Client: Which surface of my target, a hemerythrin-like domain-containing protein, does this 82-residue minibinder cover?

Target: MDTTATPEAPTSTATGLNWSPQLHTGDDRMDDTHEEFVDMLNRLLATPPAEQLPLYREFVAHTVEHFAQEERWMLATGFSADNCHASHHATILETLNAVVDHFQQGDTEIISRLAEALVEWFPQHAASMDAGLALHMKEVGFDSRTETLVDPDRVKPATMSGCGSVSCS

Starting binder: QKPIRKATIEQPLNFIGNGVIFEIDGKRYLLDFEKDNPIYDPEKETLSGIVSDKDGNVFEPTVRLSLDMRSLWRIRRLIYEQ

Modelled complex:
């Protein structure tokens, strides 16, 4: 049976992520989920490559719910009809699932390579797209814990430049 | 054959999971991560490749990636055979 392991405090975080104020989006439920994501990613990086698959499966399951939660919030608040955020999530999830097959076919380093790429991806994604969603939820009065709107009238989405990316312009 | 025209794309239109969409002269093109096997330049943060249109025009776009797009491309490429 898979167990939910409590993350150990890393003795060194040079190859992982530090949970720091720069990663905070300002929504408490989102930030709790992001802290769990960071902790699991760091634990994965600290695990020997050949032994990573069980924790990796837990990480994938957590990430599926992590992204689904944000996508429910985007739908409930009318956040951006031209939504690169959900498209990026889908791309990540498709890749995460395909990595299992590559690992099982003998590429035991692929989970570590993925984890290193996620270390680069996540801070920028959180600071841009997730922070944009968190700001929008606050502006429309959405309670992320109960997934309810204080004012059920939908407000117009914030204006975005370009393709709907929320990375700072 | 028609000469290859280089194009610099500073603001691509969209990232759609398999590639980036951009415009040249009002027409939209896709640089597909799998089919076109684009070349990444980490110093310039660009993807380059060869694309063509129905009229036989051939372009060598150099597409500038935002940090989010660059990181997503690096994640996506892990499952390609390269």

Consultant: A mostly helical face. The binder's helix lies across target residues Ile92, Thr95, Leu114, Ala117 and Trp121, a largely nonpolar patch bordered by histidines and glutamates. All structures and outcomes here are computed predictions, not laboratory measurements. The binder residues we discuss are numbered below 80, the target's above.

Client: In the binder's helix, Arg70 has no stable partner, while Ile75 sits among the target's Ile92, Thr95, Ala117, Leu118 and Trp121. Is R70K+I75F an improvement over the start?

Consultant: No, it's predicted to be on par, so the start stays. Lys70 forms a salt bridge with target Glu120, and Phe75 adds Leu114 to its neighbours. The patch seems to accept an aromatic ring.

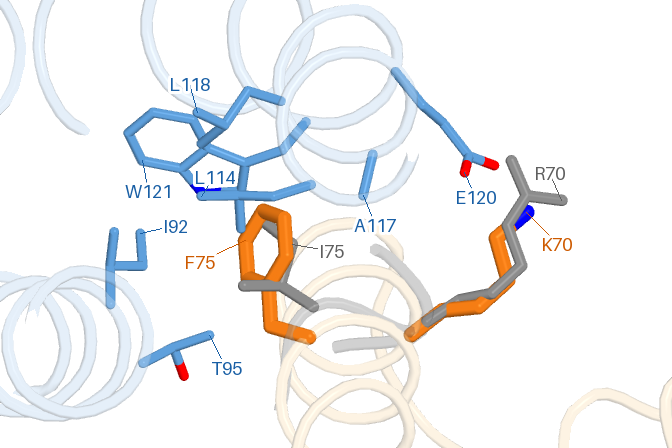
R70K+I75F near target Ile92, Leu114, Glu120 and Trp121, with old side chains gray, new ones orange and target residues blue. The close-ups each come from a single predicted structure, whose polar contacts are dashed; some don't hold up in repeat predictions, and the text doesn't count them.

Client: Asn14, on the binder's second strand, touches target Cys163. Does N14V+R70H, which also replaces the unengaged Arg70, gain or lose affinity?

Consultant: It loses predicted affinity, and the binder cannot be placed reliably. Losing asparagine's polar amide may be responsible, but the two edits aren't separated here.

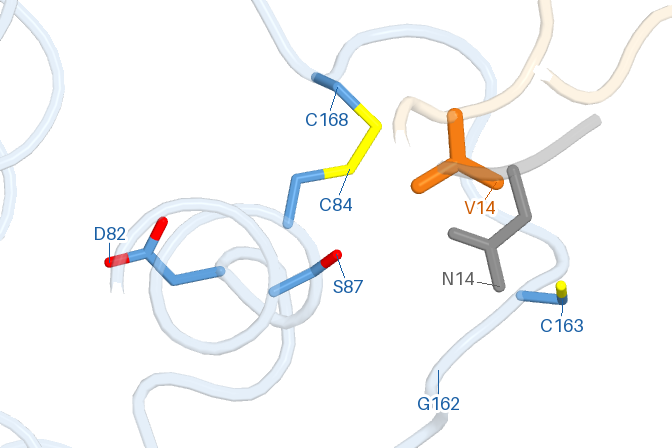
N14V near target Asp82, Cys84, Ser87 and Cys163.

Client: I'm worried that N14Y alone, at that same contact with Cys163, might wreck binding. Should I be?

Consultant: Yes, binding is predicted to worsen, again without a dependable arrangement. Neither valine nor tyrosine offers a compact amide, which suggests the site prefers one.

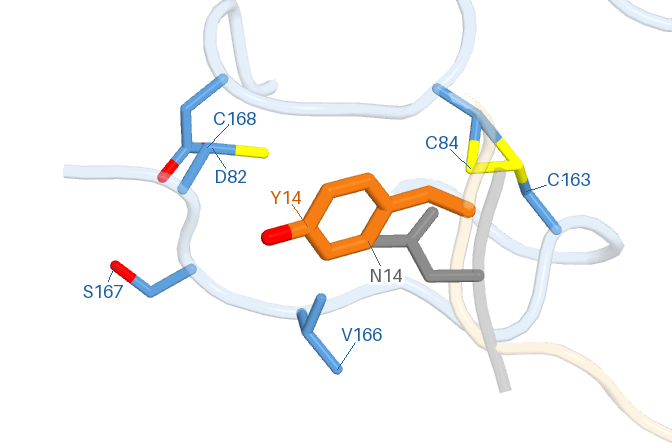
N14Y near target Asp82, Cys84 and Cys163.

Client: Leu72 in the binder's helix rests against target His88, Thr91 and Ile92. Describe the change in predicted affinity from L72F.

Consultant: Predicted affinity falls, and the new contacts are uncertain. Both residues are hydrophobic, so the likely problem is fitting a broad, rigid ring into leucine's space.

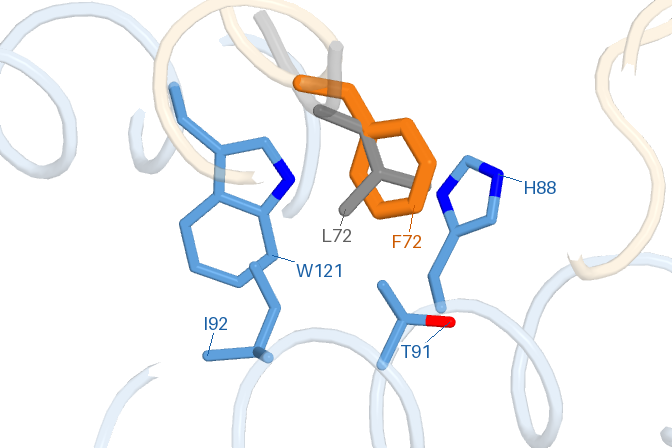
L72F among target His88, Thr91, Ile92 and Trp121.

Client: Leu67, early in the binder's helix, touches target Gln124. Is L67I an improvement?

Consultant: No, the prediction is about level. Ile67 still meets Gln124, and the backbone of binder Ile79 gains a hydrogen bond to target His102. Where this side chain branches appears unimportant.

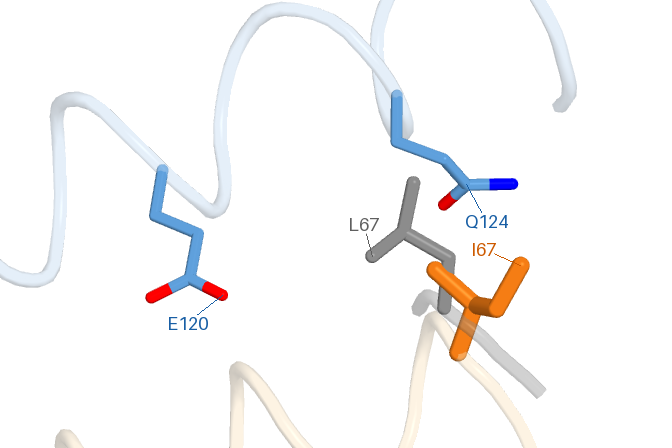
L67I beside target Glu120 and Gln124.

Client: Farther along that helix, Leu78 lies against target Arg113 and Leu114. Explain whether L78F gains or loses affinity.

Consultant: It loses a great deal of predicted affinity, and no convincing bound position emerges. As at position 72, a ring may be too bulky for a spot that leucine fits closely.

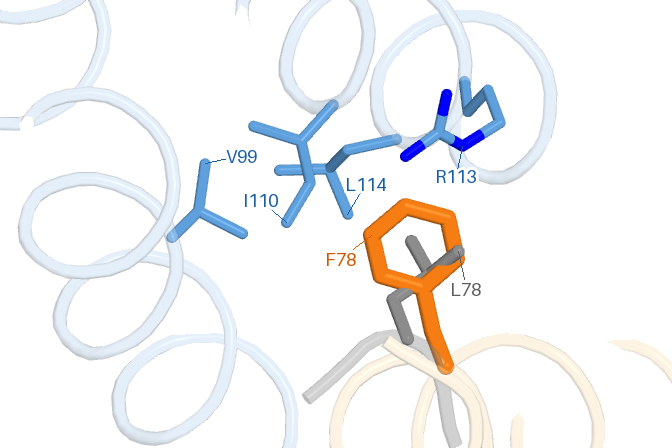
L78F near target Val99, Ile110, Arg113 and Leu114.

Client: R70W puts a large ring on the binder's helix where arginine has no lasting target contact. Should I worry?

Consultant: No, it's predicted to leave binding alone. Trp70 finds no regular partner either, which probably explains why its bulk is tolerated. The start remains the best design so far.

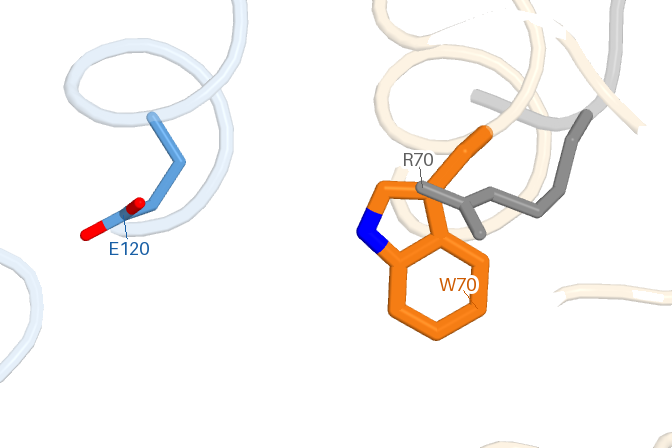
R70W near target Glu120.

Client: Asp68 in the binder's helix hydrogen-bonds to target Ser128 and the backbone of His125. How does predicted affinity change with D68E?

Consultant: It rises sharply, making this the best design so far. Glu68 hydrogen-bonds to target His88, Trp121, His125 and Ser128, and nestles against both histidines. The charge is unchanged, so the likely benefit is reach: an extra methylene carries the carboxylate into a cluster of hydrogen-bond donors.

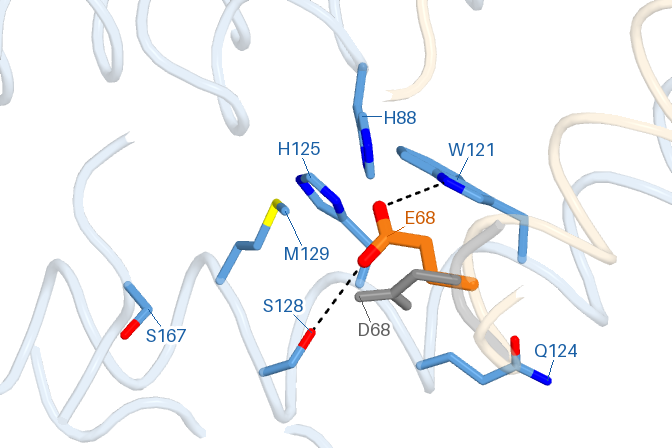
D68E among target His88, Trp121, His125 and Ser128.

Client: With Glu68 carried forward, the binder's helical Ser71 touches target Trp121 and hydrogen-bonds to Gln124. Is S71T an improvement?

Consultant: No, it's modelled as comparable, so serine stays. Thr71 contacts Glu120 and Trp121, and binder Phe15 and Met69 reach target His88. However, the Gln124 hydrogen bond disappears, as does Glu68's bond to Ser128, so gains and losses may cancel.

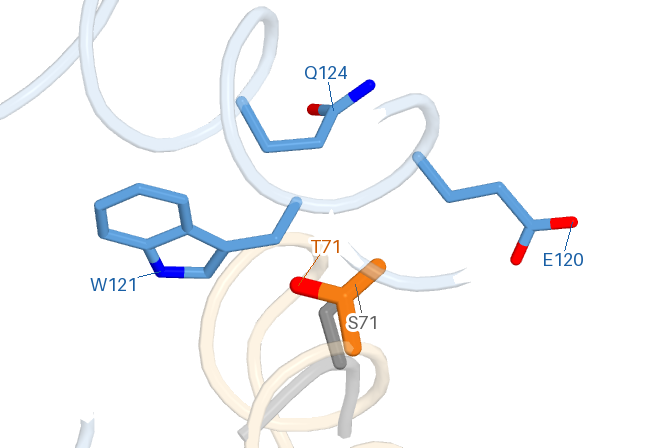
S71T beside target Glu120, Trp121 and Gln124.

Client: Binder Glu68 holds that polar cluster, while Ile79, late in the helix, touches target Thr95, Ala98 and His102. Does E68S+I79L gain or lose affinity?

Consultant: It loses affinity in the prediction, and the binder shifts. Ser68 bonds to the backbone of target Ser169 instead of the cluster, while Leu79 keeps isoleucine's partners. Serine's short reach is the likelier cause, though the pairing leaves that unproven.

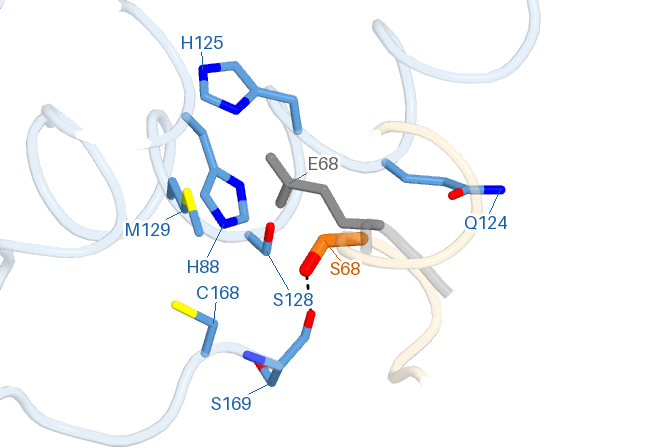
E68S near target His88, His125, Ser128 and Ser169.

Client: Ile75, midway along the binder's helix, now contacts target Ile92, Thr95, Ala117 and Trp121. Should I be concerned about I75N?

Consultant: Yes, binding is predicted to worsen greatly, with no trustworthy placement. An amide in this nonpolar patch would presumably give up its bonds to water without finding good replacements.

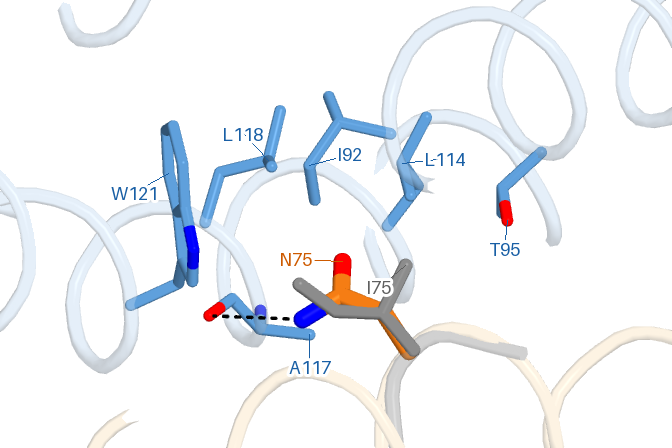
I75N among target Ile92, Thr95, Ala117 and Trp121.

Client: Gly17, in a binder loop, makes a backbone hydrogen bond to target Thr91. Describe the effect of G17P.

Consultant: Predicted affinity rises, and Pro17 joins Glu68 in the best design so far. The hydrogen bond gives way to contacts with target Ala90, Thr91 and Glu94, while binder Arg76 gains a bond to Thr95. Proline supplies packing surface that glycine lacks, and may also stiffen the loop, lowering the cost of ordering it.

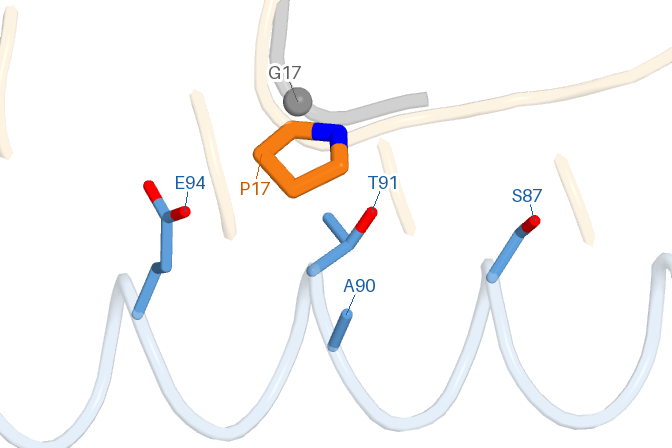
G17P beside target Ala90, Thr91 and Glu94.

Client: Back at the binder's Leu67, which leans on target Gln124, is L67S an improvement over the best design so far?

Consultant: No, predicted binding is similar, and leucine stays. Ser67 hydrogen-bonds to Gln124 instead. Since leucine, isoleucine and serine all serve, this position seems undemanding.

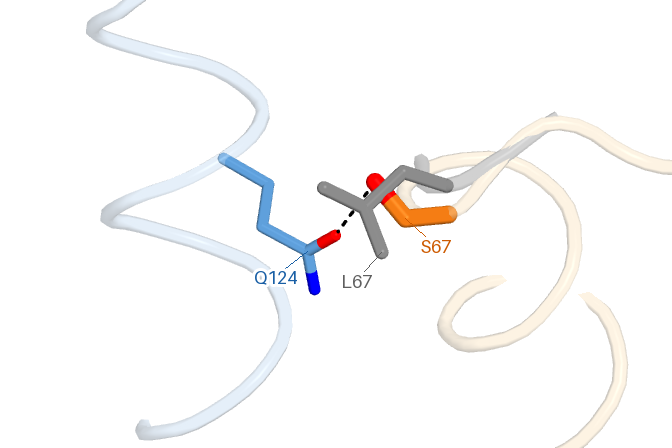
L67S beside target Gln124.

Client: Ile16, on the binder's second strand, only grazes target Ser87 and Thr91, while Ile75 fills the nonpolar patch. Does I16S+I75Y gain or lose affinity?

Consultant: It loses predicted affinity. Ser16 remains peripheral. Tyr75 hydrogen-bonds to the backbone of target Ile92 and reaches Leu114 but leaves Trp121, and binder Arg76 loses its links to Glu94 and Thr95. Accommodating the hydroxyl may disturb the helix's seating, although serine could also weaken the strand.

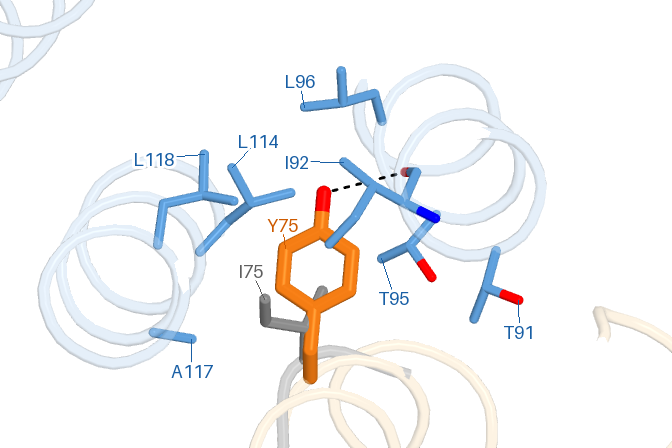
I75Y among target Ile92, Thr95, Leu114 and Leu118.

Client: Phe15, on the same binder strand, rests on target Thr91. Might F15H wreck binding?

Consultant: Yes, binding is expected to be far weaker. His15 still touches Thr91, so the contacts don't explain the drop. Perhaps the more hydrophobic phenyl ring shields the interface better or supports the binder's fold.

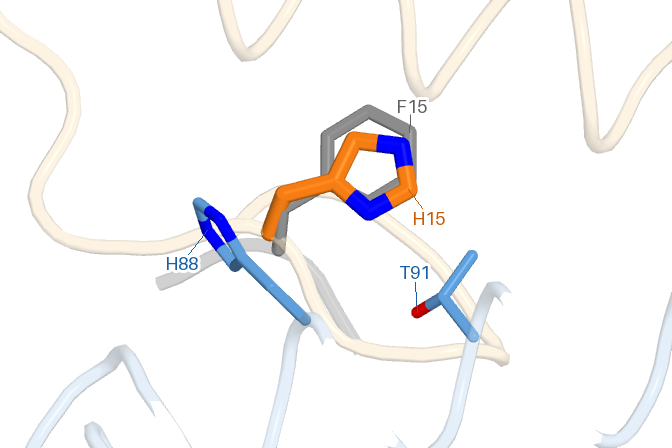
F15H beside target His88 and Thr91.

Client: Arg28, on the binder's fourth strand, has no consistent target contact, and Ile75 occupies the patch around Ile92 and Trp121. What does R28K+I75M do to predicted affinity?

Consultant: It holds steady, and neither edit is kept. Lys28 stays unengaged, while Met75 trades target Thr95 for Leu114 and retains Trp121. A flexible nonpolar chain appears to be an adequate substitute.

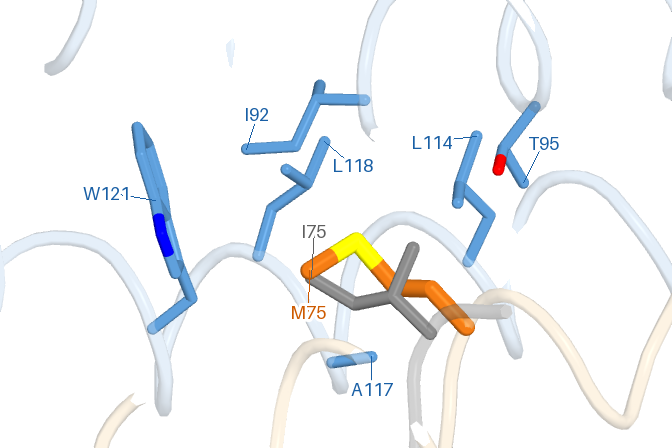
I75M among target Ile92, Leu114, Leu118 and Trp121.

Client: Arg74 in the binder's helix forms a salt bridge with target Glu120. Is R74M an improvement?

Consultant: No, it's computed to be on par, so arginine stays. Met74 has no settled partner, and binder Arg76 also loses its salt bridge to Glu94. These charge pairs may contribute little because water competes for them.

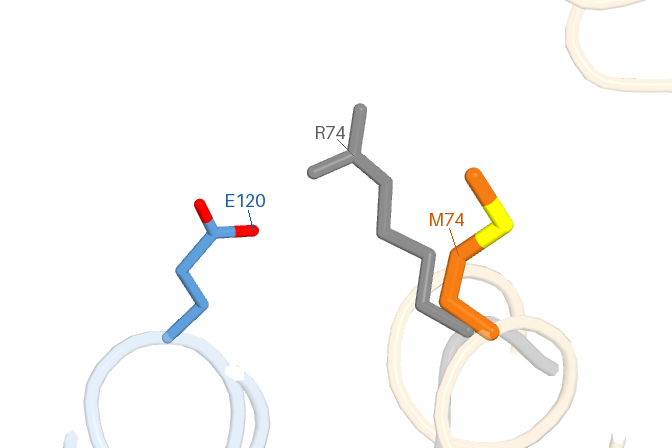
R74M near target Glu120.

Client: In the binder's helix, Ser71 now touches target Trp121, and Ile79 meets Ala98 and His102. Does S71Q+I79V gain or lose affinity?

Consultant: It gains predicted affinity, and both edits are kept. Gln71 stays against Trp121 and hydrogen-bonds to the backbone of target Glu120. Val79 contacts Thr95, Ala98, Val99 and His102, with a hydrogen bond from its backbone to His102. Glutamine's reach may help, and the smaller valine may let the helix settle closer, but neither can be credited alone.

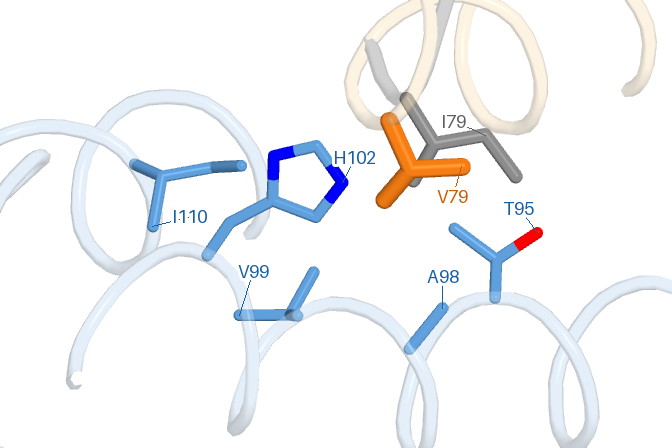
I79V among target Thr95, Ala98, Val99 and His102.

Client: Which design is best overall?

Consultant: The one carrying G17P+D68E+S71Q+I79V. Its predicted binding is far better than the start's, and its interface is modelled with confidence.

Final binder: QKPIRKATIEQPLNFIPNGVIFEIDGKRYLLDFEKDNPIYDPEKETLSGIVSDKDGNVFEPTVRLSLEMRQLWRIRRLVYEQ

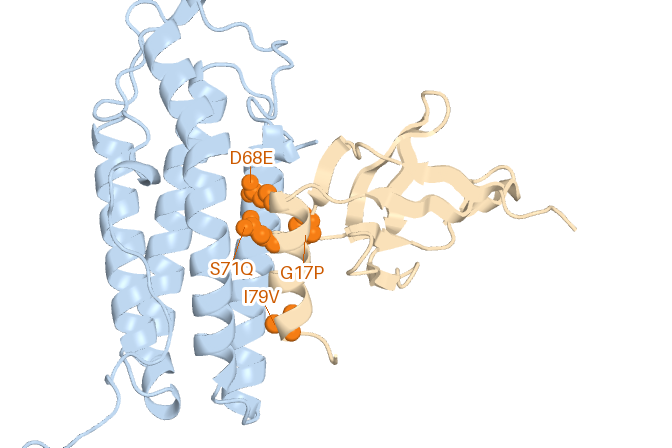
The final complex, with the target pale blue, the binder pale orange and side chains that differ from the start as orange spheres.

Client: So what does this target want from a binder?

Consultant: The predictions favor a helix with a closely fitted nonpolar face. That means leucine at binder position 72, against target His88, Thr91 and Ile92, and at 78, against Arg113 and Leu114. Position 75 needs a hydrophobic side chain for the patch around Ile92 and Trp121: isoleucine serves, and phenylalanine and methionine are tolerated in paired edits.

They also favor glutamate at binder position 68, long enough to bond with target His88, Trp121 and His125, and the combination of Gln71 and Val79. Outside the helix, they prefer binder Asn14, which in the final design touches target Cys84 and hydrogen-bonds to Ser87, along with Phe15 on Thr91 and Pro17 against Ala90.

Binder positions 67, 70 and 74 look permissive. The predictions argue against phenylalanine at 72 or 78, polar groups at 75, short side chains at 68, histidine at 15, and tyrosine or possibly valine at 14.